# A nanobody against a RES domain-containing protein

The surface this nanobody covers is a patch of β-strands and an adjoining loop on a RES domain-containing protein from Bacteroidota. All structures and outcomes here are computed rather than measured, so every statement about binding is a prediction.

Target: MILYHLDKWKYKEVWPPEGSLFADGRWNKPGQWVIYASPTISLAKLEILANESNLPVKRVCMTIEIAEKVDVFEVTQKDLPANWMEKPSPGSLIDYTKQFIESGSILMQVPSAQSYREQNYLINVRHPEFQKKVRLLDVSAEPFDIRLK

Starting nanobody: QVQLQESGGGLVQAGGSLTLSCAVSGLTFSKFSMGWFRQAPGKEREFVAAITRSGFLTYYTDSVKGRFTISRDNAKNTVFLQMNSLKPEDTAVYYCAAARQVILPARIRPEQYDYWGQGTQVTVSS

The predicted pose of the binder on its target:
């Protein structure tokens, strides 16, 4: 399976990405080492656009390969509180990431708040098989068109 | 079957230039990161330069920075090493290598590359 992670230009040589160690996300507290990834570059760009007040300066795209046979911790929309898409998101979403990490799964599938019929993924970087099952295939420039503002 | 074939080696005077080429067949070239390594007599094979499959990132060992340039042409299935300002210390057999993944500079070692060429001799005379 191929997933995409967009990051700031200054982090183009930082693998694994470290953003979740230092900042909250919808699904993580600081210190939970996860990579946010999307099945398409367009969904990954939509996620960035929704969280940035300004047009993003040039980003890098990390192309990630996930091994074919991995356990997936699935979170479906029916499992979530009605306000799960709000900003700020409900703190109970962090409990799913705690369960995910404790489950021994390498991958968590979550609904996208930006396209709720599509899914995003969290990758557990501290999983014992991360190095074996998660590969960085490429790093490339990912520009944002000025009309996206 | 995978083949990596280096060319462009030879004898050159110090301060001179050479361009090495590595033609690749038997794999989908655009899906591979490429590297150049070299081995001088009595020494271990050492990293010289690497390039990601898109060409976006390049890496160099410190002793060649500013003198050597790695590039690739995915349409021609070829990776290049432009070597300028050559020194006698650059004398070695040069190998191209291929790997399916990005290998970070701190971890670049020969064991991380899956396919290897047979090498081309570069000799820099003083």
């Amino acid at each position: 399976m191929i997933l995409y992670h967009l990051d700031k230009w200054k982090y183009k040589e930082v693998w694994p990405p470290e953003g979740s160690l230092f900042a909250d996300g919808r699904w993580n507290k600081p210190g939970q080492w996860v990579i946010y990834a999307s099945p398409t570059i367009s969904l990954a760009k939509l996620e960035i656009l929704a969280n940035e007040s300004n047009l993003p300066v040039k980003r890098v795209c990390m192309t990630i390969e996930i091994a074919e046979k991995v356990d997936v911790f699935e979170v479906t929309q029916k499992d979530l509180p009605a306000n799960w898409m709000e900003k700020p998101s409900p703190g109970s979403l962090i409990d799913y990431t705690k369960q995910f990490i404790e489950s021994g799964s390498i991958l968590m599938q979550v609904p996208s708040a930006q396209s709720y019929r599509e899914q995003n993924y969290l990758i557990n970087v501290r999983h014992p098989e991360f190095q074996k099952k998660v590969r960085l295939l490429d790093v490339s420039a990912e520009p944002f068109d000025i009309r996206l503002k | 079957q995978v083949q990596l074939q280096e060319s462009g080696g030879g004898l050159v005077q110090a301060g001179g230039s050479l361009t090495l080429s590595c033609a690749v067949s038997g794999l989908t070239f655009s899906k591979f990161s490429m590297g150049w390594f070299r081995q001088a007599p009595g020494k271990e094979r050492e990293f010289v330069a690497a390039i990601t499959r898109s060409g976006f990132l390049t890496y160099y060992t410190d002793s060649v920075k500013g003198r050597f340039t790695i590039s690739r042409d995915n349409a021609k299935n070829t990776v290049f090493l432009q070597m300028n300002s050559l020194k006698p210390e650059d004398t070695a057999v040069y190998y191209c290598a291929a790997a399916r993944q990005v290998i970070l500079p701190a971890r670049i070692r020969p064991e991380q590359y899956d396919y290897w060429g047979q090498g081309t001799q570069v000799t820099v005379s003083s």

Numbering runs sequentially along each chain, without an antibody scheme. Every replacement is in the binder, and each mutant is built on and compared with the running best, initially the starting nanobody.

## CDR2 and the periphery

The binder's T52, in CDR2, only grazes the target's D138 and V139. If the T52N mutant were made, would it lose grip? Yes, its predicted grip loosens. No reliable binding pose emerges, so there are no contacts to explain the loss.

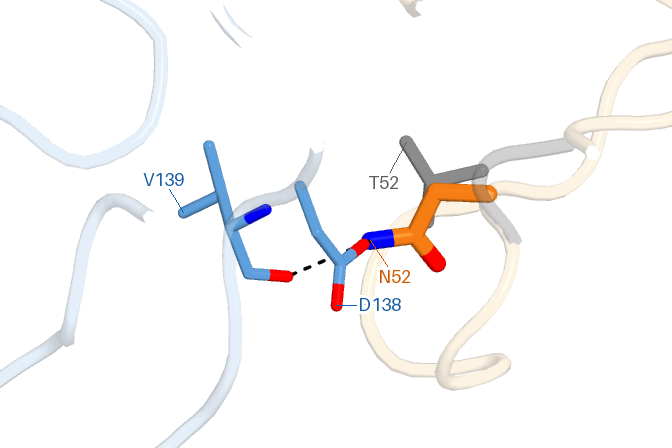
T52N beside D138 and V139, with the old side chain gray, the new one orange and target residues blue. These views use one predicted model apiece and draw its polar contacts as dashes; the discussion ignores those that don't recur across predictions.

Q112, in CDR3, makes no lasting contact with the target. Would Q112K outcompete the running best? Plausibly not; they look evenly matched in the prediction. Lysine makes no lasting contact either, which probably explains why its charge matters little, and Q112 stays.

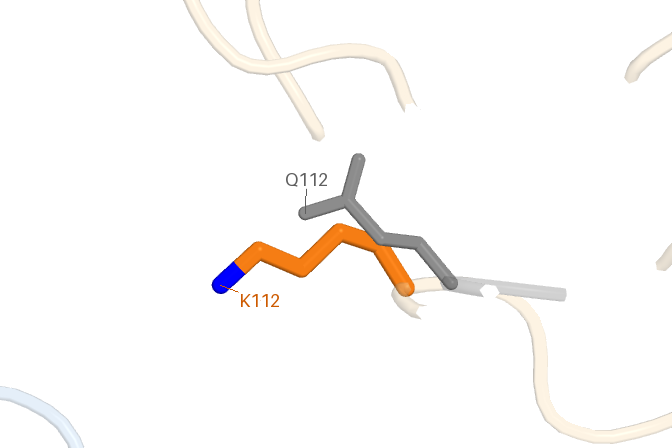
Q112K, with no target residue close enough to draw.

S54, in CDR2, hydrogen-bonds to the target's D138 and the backbone of V139. Imagine a mutant differing only by S54R: how would its affinity compare? Predicted affinity is lower, and the binding pose becomes uncertain. Arginine could in principle pair with aspartate, but it is probably too long for a spot where serine sits close to the target's backbone.

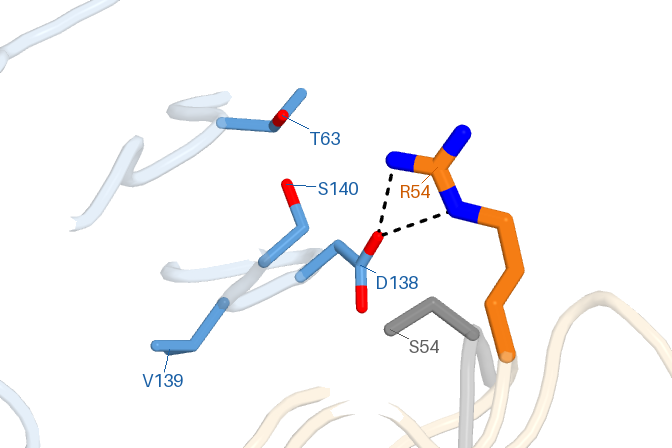
S54R with the target's T63, D138, V139 and S140.

F56, in CDR2, nestles against the target's W9, K12, V60, V139, S140 and A141. Does F56Q leave binding better or worse? Worse, by prediction, with no dependable pose. A flexible, polar glutamine is likely a poor substitute for a broad ring on this largely nonpolar patch.

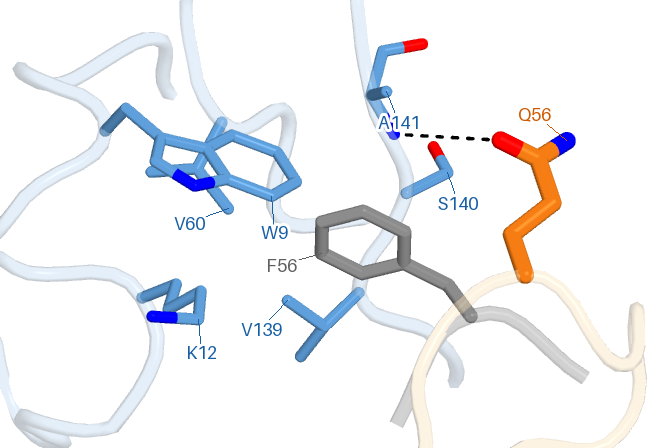
F56Q among the target's W9, K12, V60, V139, S140 and A141.

Would S54N, at the serine that bonds to the target's D138 and V139, tighten or loosen the grip? It is predicted to loosen it, and the pose is unresolved. Asparagine can also form hydrogen bonds, so the loss suggests that serine's small size or exact geometry matters.

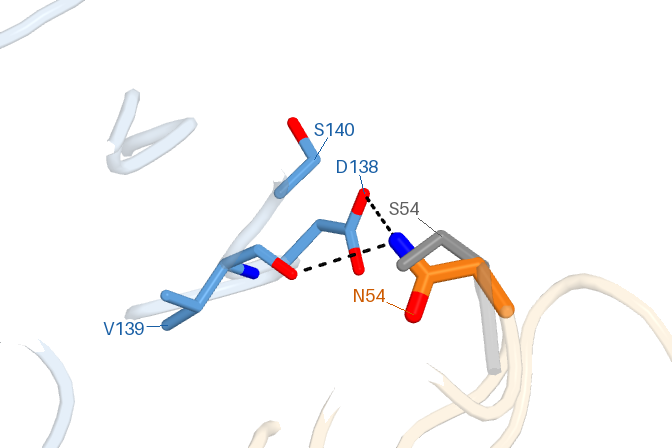
S54N near the target's D138, V139 and S140.

## Along the target's strand

R53, in CDR2, lies against the target's D138 in a salt bridge, while F56 covers the patch around W9. In CDR3, V102 touches L136 and D138 and bonds backbone to backbone with L136. Would a mutant combining R53W, F56L and V102I lose grip? Yes, its modelled grip weakens, and no convincing pose remains. Losing the charge or the phenyl ring could be responsible, as could the bulkier isoleucine; these effects cannot be separated.

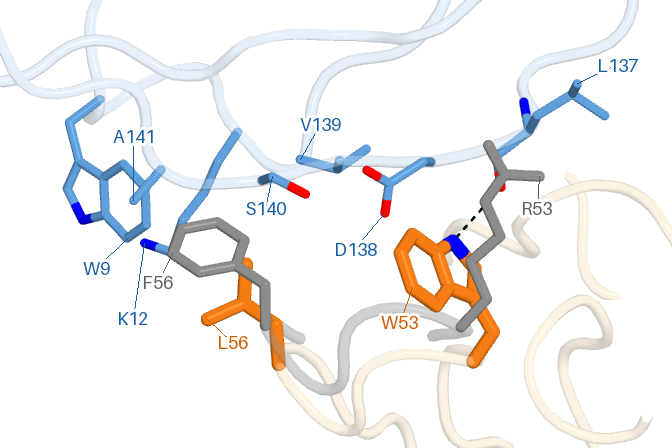
F56L and R53W with target residues including W9, K12, D138 and V139.

K31, in CDR1, has no steady partner on the target. Would K31E outcompete the running best? Yes, it is predicted to, and it becomes the running best. Glutamate has no steady partner either, so contacts do not explain the gain, though reversing the charge might act at a distance.

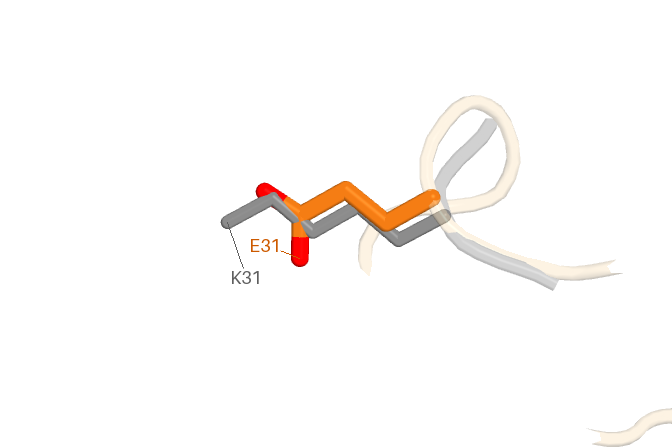
K31E, with no target residue near enough to show.

Imagine changing only R53, the salt-bridge partner of the target's D138, by R53M. How would affinity compare? Computed affinity falls, and the pose is in doubt. Methionine is long and flexible like arginine but uncharged, which suggests that the positive charge is what D138 needs.

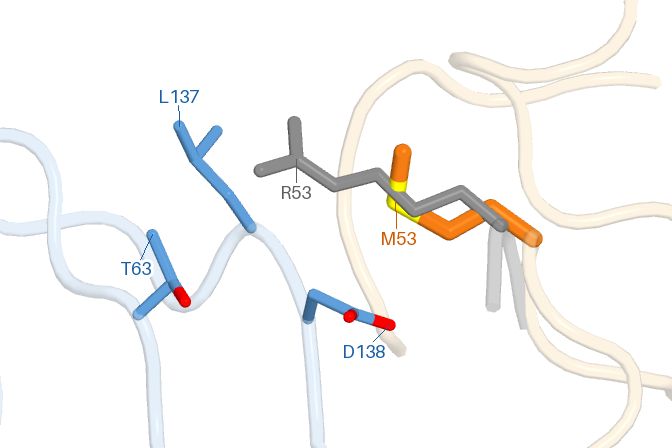
R53M beside the target's T63, L137 and D138.

T52 brushes the target's D138 and V139, while T58 in CDR2 and A106 in CDR3 make no stable contact. Do T52N, T58I and A106P together leave binding better or worse? Much better, by prediction, and all three enter the running best. N52 hydrogen-bonds to D138 and the backbone of V139, and the binder's Y59 gains a hydrogen bond to the target's E13.

I58 and P106 stay out of contact but may shape their loops. Since T52N alone hurt the starting nanobody, its effect seems to depend on the surrounding sequence, and no single replacement can take the credit here.

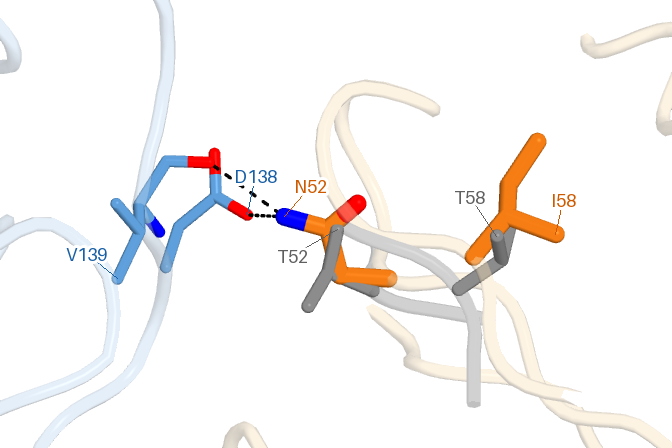
T52N and T58I, with the target's D138 and V139.

S54 still bonds to the target's D138 and V139. Would S54L tighten or loosen the grip? It is expected to loosen it greatly, and no trustworthy pose is found. Leucine lacks the hydroxyl and, like arginine and asparagine, is larger than serine, so crowding is a plausible common cause.

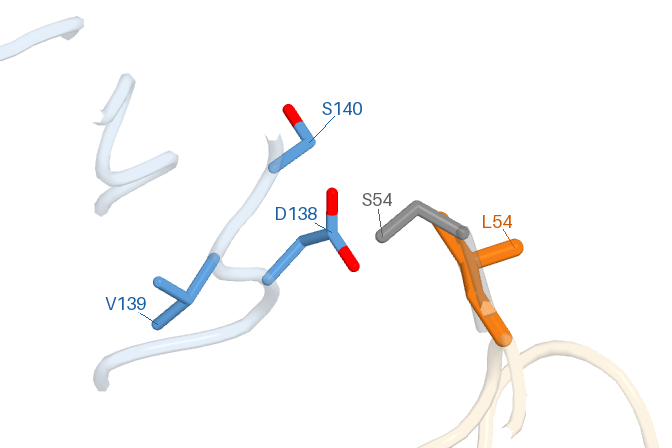
S54L next to the target's D138, V139 and S140.

F56 rests on the patch that includes the target's W9, K12 and V60. Would the F56R mutant lose grip? Yes, the predicted loss is large, with no settled pose. Arginine would bring charge onto nonpolar surface and near K12, itself positive. As with glutamine, a polar chain seems unable to stand in for the ring.

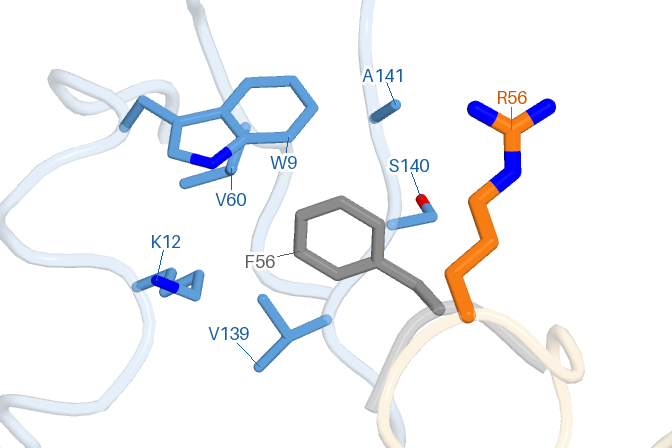
F56R laid onto the earlier design's pose, among the target's W9, K12, V60, V139, S140 and A141.

## Where CDR3 and CDR2 meet the target

I103, in CDR3, has no persistent target contact. Would I103P outcompete the running best? Yes, the prediction favors it, and it is carried forward. P103 makes no steady contact itself, but the binder's V102 adds a backbone hydrogen bond to the target's L137, and P105 settles against E13. The binder's R100 is no longer close to the like-charged R135, while S54 gives up its bonds to D138 and V139. Proline restricts the backbone and may hold CDR3 in a shape that fits the strand.

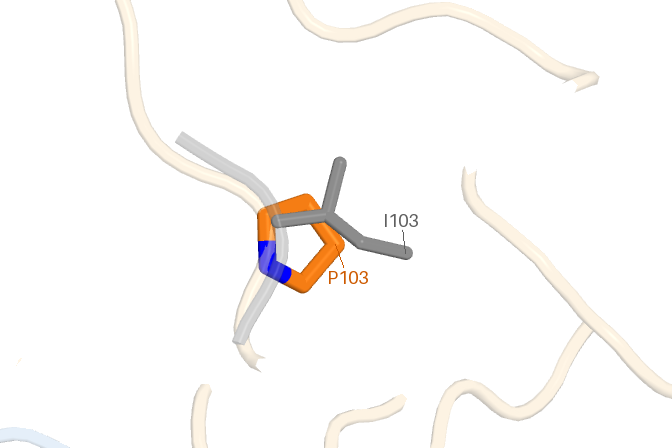
I103P, with no target residue within drawing range.

N52 bonds to the target's D138 and V139, S54 now only skims D138, V139 and S140, and Q101 in CDR3 leans on R135. Imagine a mutant with N52Y, S54D and Q101L: how would its affinity compare? Predicted affinity is far lower, and the pose cannot be placed reliably. Tyrosine may be too bulky and aspartate may repel D138, but neither these nor the leucine can be singled out.

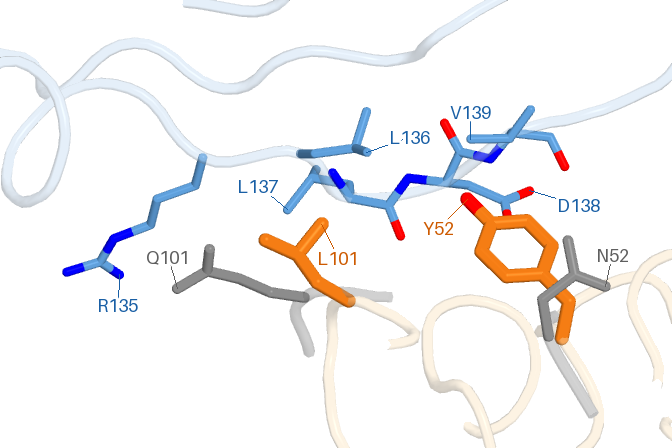
Q101L and N52Y laid onto the earlier design's pose, along target residues R135 to V139.

L104, in CDR3, touched the target's W15 at the start and now lies against E13. Does L104I leave binding better or worse? Much worse, in the prediction. Isoleucine still touches E13, and S54 regains its bond to the V139 backbone, but V102 loses its bond to L137 and P105 leaves E13. Branching next to the backbone probably shifts the loop, although the side chain is just as hydrophobic.

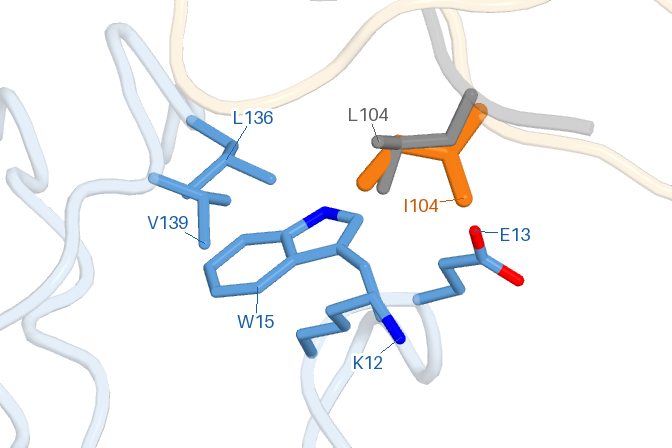
L104I with the target's K12, E13, W15, L136 and V139.

F32 in CDR1 and P106 make no lasting contact, while N52 bonds to the target's D138 and V139. Would F32Y, N52T and P106A together tighten or loosen the grip? They loosen the modelled grip sharply. Y32 and A106 remain out of contact, and T52 hardly reaches the strand. S54 recovers its hydrogen bonds and the binder's L57 touches E13, but Y59 loses its bond to E13, and both R100's contact and V102's bond with L137 disappear. Both loops appear to sit differently, with no one replacement clearly responsible.

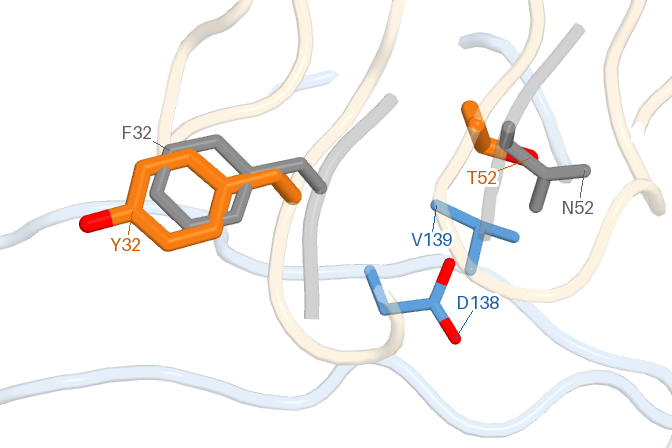
N52T and F32Y, with the target's D138 and V139.

L104 sits against the target's acidic E13. Would the L104K mutant lose grip? Yes, its computed grip is far weaker. Lysine forms no salt bridge, or any steady contact. S54's bonds return, but L57 leaves the target's K12, V102 loses its bond to L137, and R100 leaves L137 and again nears R135. Taken with the isoleucine result, this suggests that leucine's particular shape helps seat CDR3.

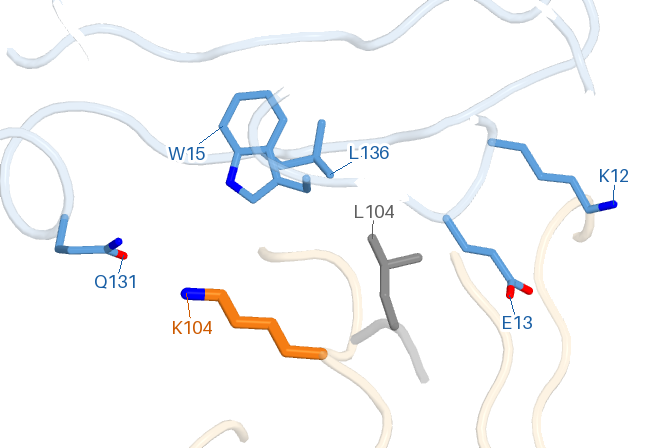
L104K with the target's K12, E13, W15, Q131 and L136.

L57, in CDR2, contacts the target's K12 and V139. Would L57H outcompete the running best? No, it is predicted to lose by a wide margin, without a credible pose. A rigid, polar ring probably fits poorly against valine and the hydrocarbon stem of lysine.

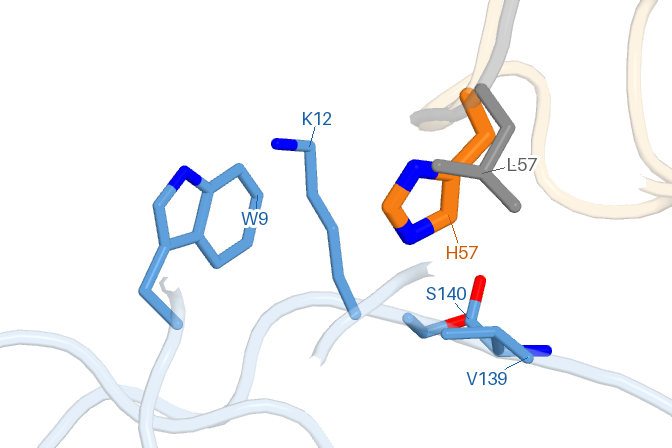
L57H near the target's W9, K12, V139 and S140.

Imagine N52T alone, replacing the asparagine that bonds to the target's D138 and V139. How would affinity compare? Predicted affinity is lower. Threonine makes only glancing contact, and although S54 bonds to D138 again, V102 loses its bond to L137. Asparagine therefore helps in this background, probably through the longer reach of its amide. The drop is smaller than when F32Y and P106A came along, suggesting that one or both added to that loss.

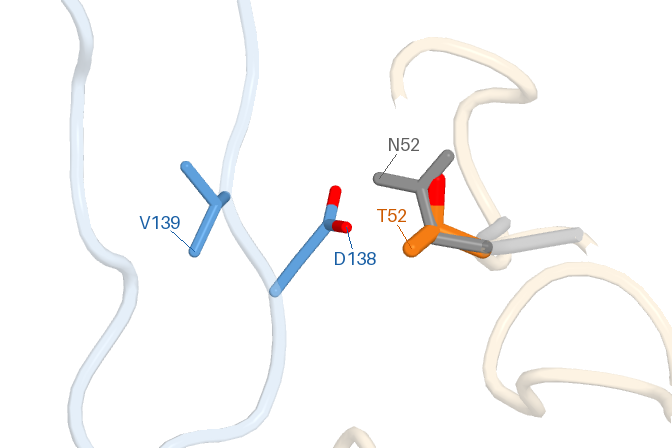
N52T beside the target's D138 and V139.

## What this target wants

The best design overall carries K31E, T52N, T58I, I103P and A106P. It is predicted to bind far better than the starting nanobody, with a confidently modelled interface.

Final nanobody: QVQLQESGGGLVQAGGSLTLSCAVSGLTFSEFSMGWFRQAPGKEREFVAAINRSGFLIYYTDSVKGRFTISRDNAKNTVFLQMNSLKPEDTAVYYCAAARQVPLPPRIRPEQYDYWGQGTQVTVSS

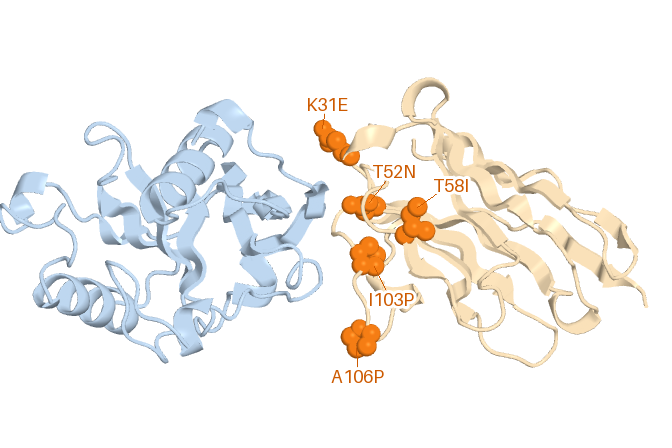
The whole final complex, with the target pale blue, the binder pale orange and side chains that differ from the start as orange spheres.

In CDR2, the predictions favor a positive R53 against the target's D138, an aromatic F56 on the patch around W9 and V60, and an aliphatic L57 against K12 and V139. Y59 supplies a ring and a hydrogen bond for E13. Asparagine is preferred at binder position 52, bonding to D138 and V139, but only in the later sequence background.

In CDR3, they favor a backbone that pairs with the target's L136 and L137 through V102, with L104 and P105 against E13. Proline at binder position 103 appears to support this shape. R100's salt bridge to E65 and Q101's contact with R135 complete the interface, though neither was tested alone. Away from direct contact, E31 is favored, while I58 and P106 were gained only as part of a combination.

The predictions argue against enlarging S54, removing the charge of R53, putting polar side chains at binder positions 56 or 57, and exchanging L104 for either lysine or the closely related isoleucine.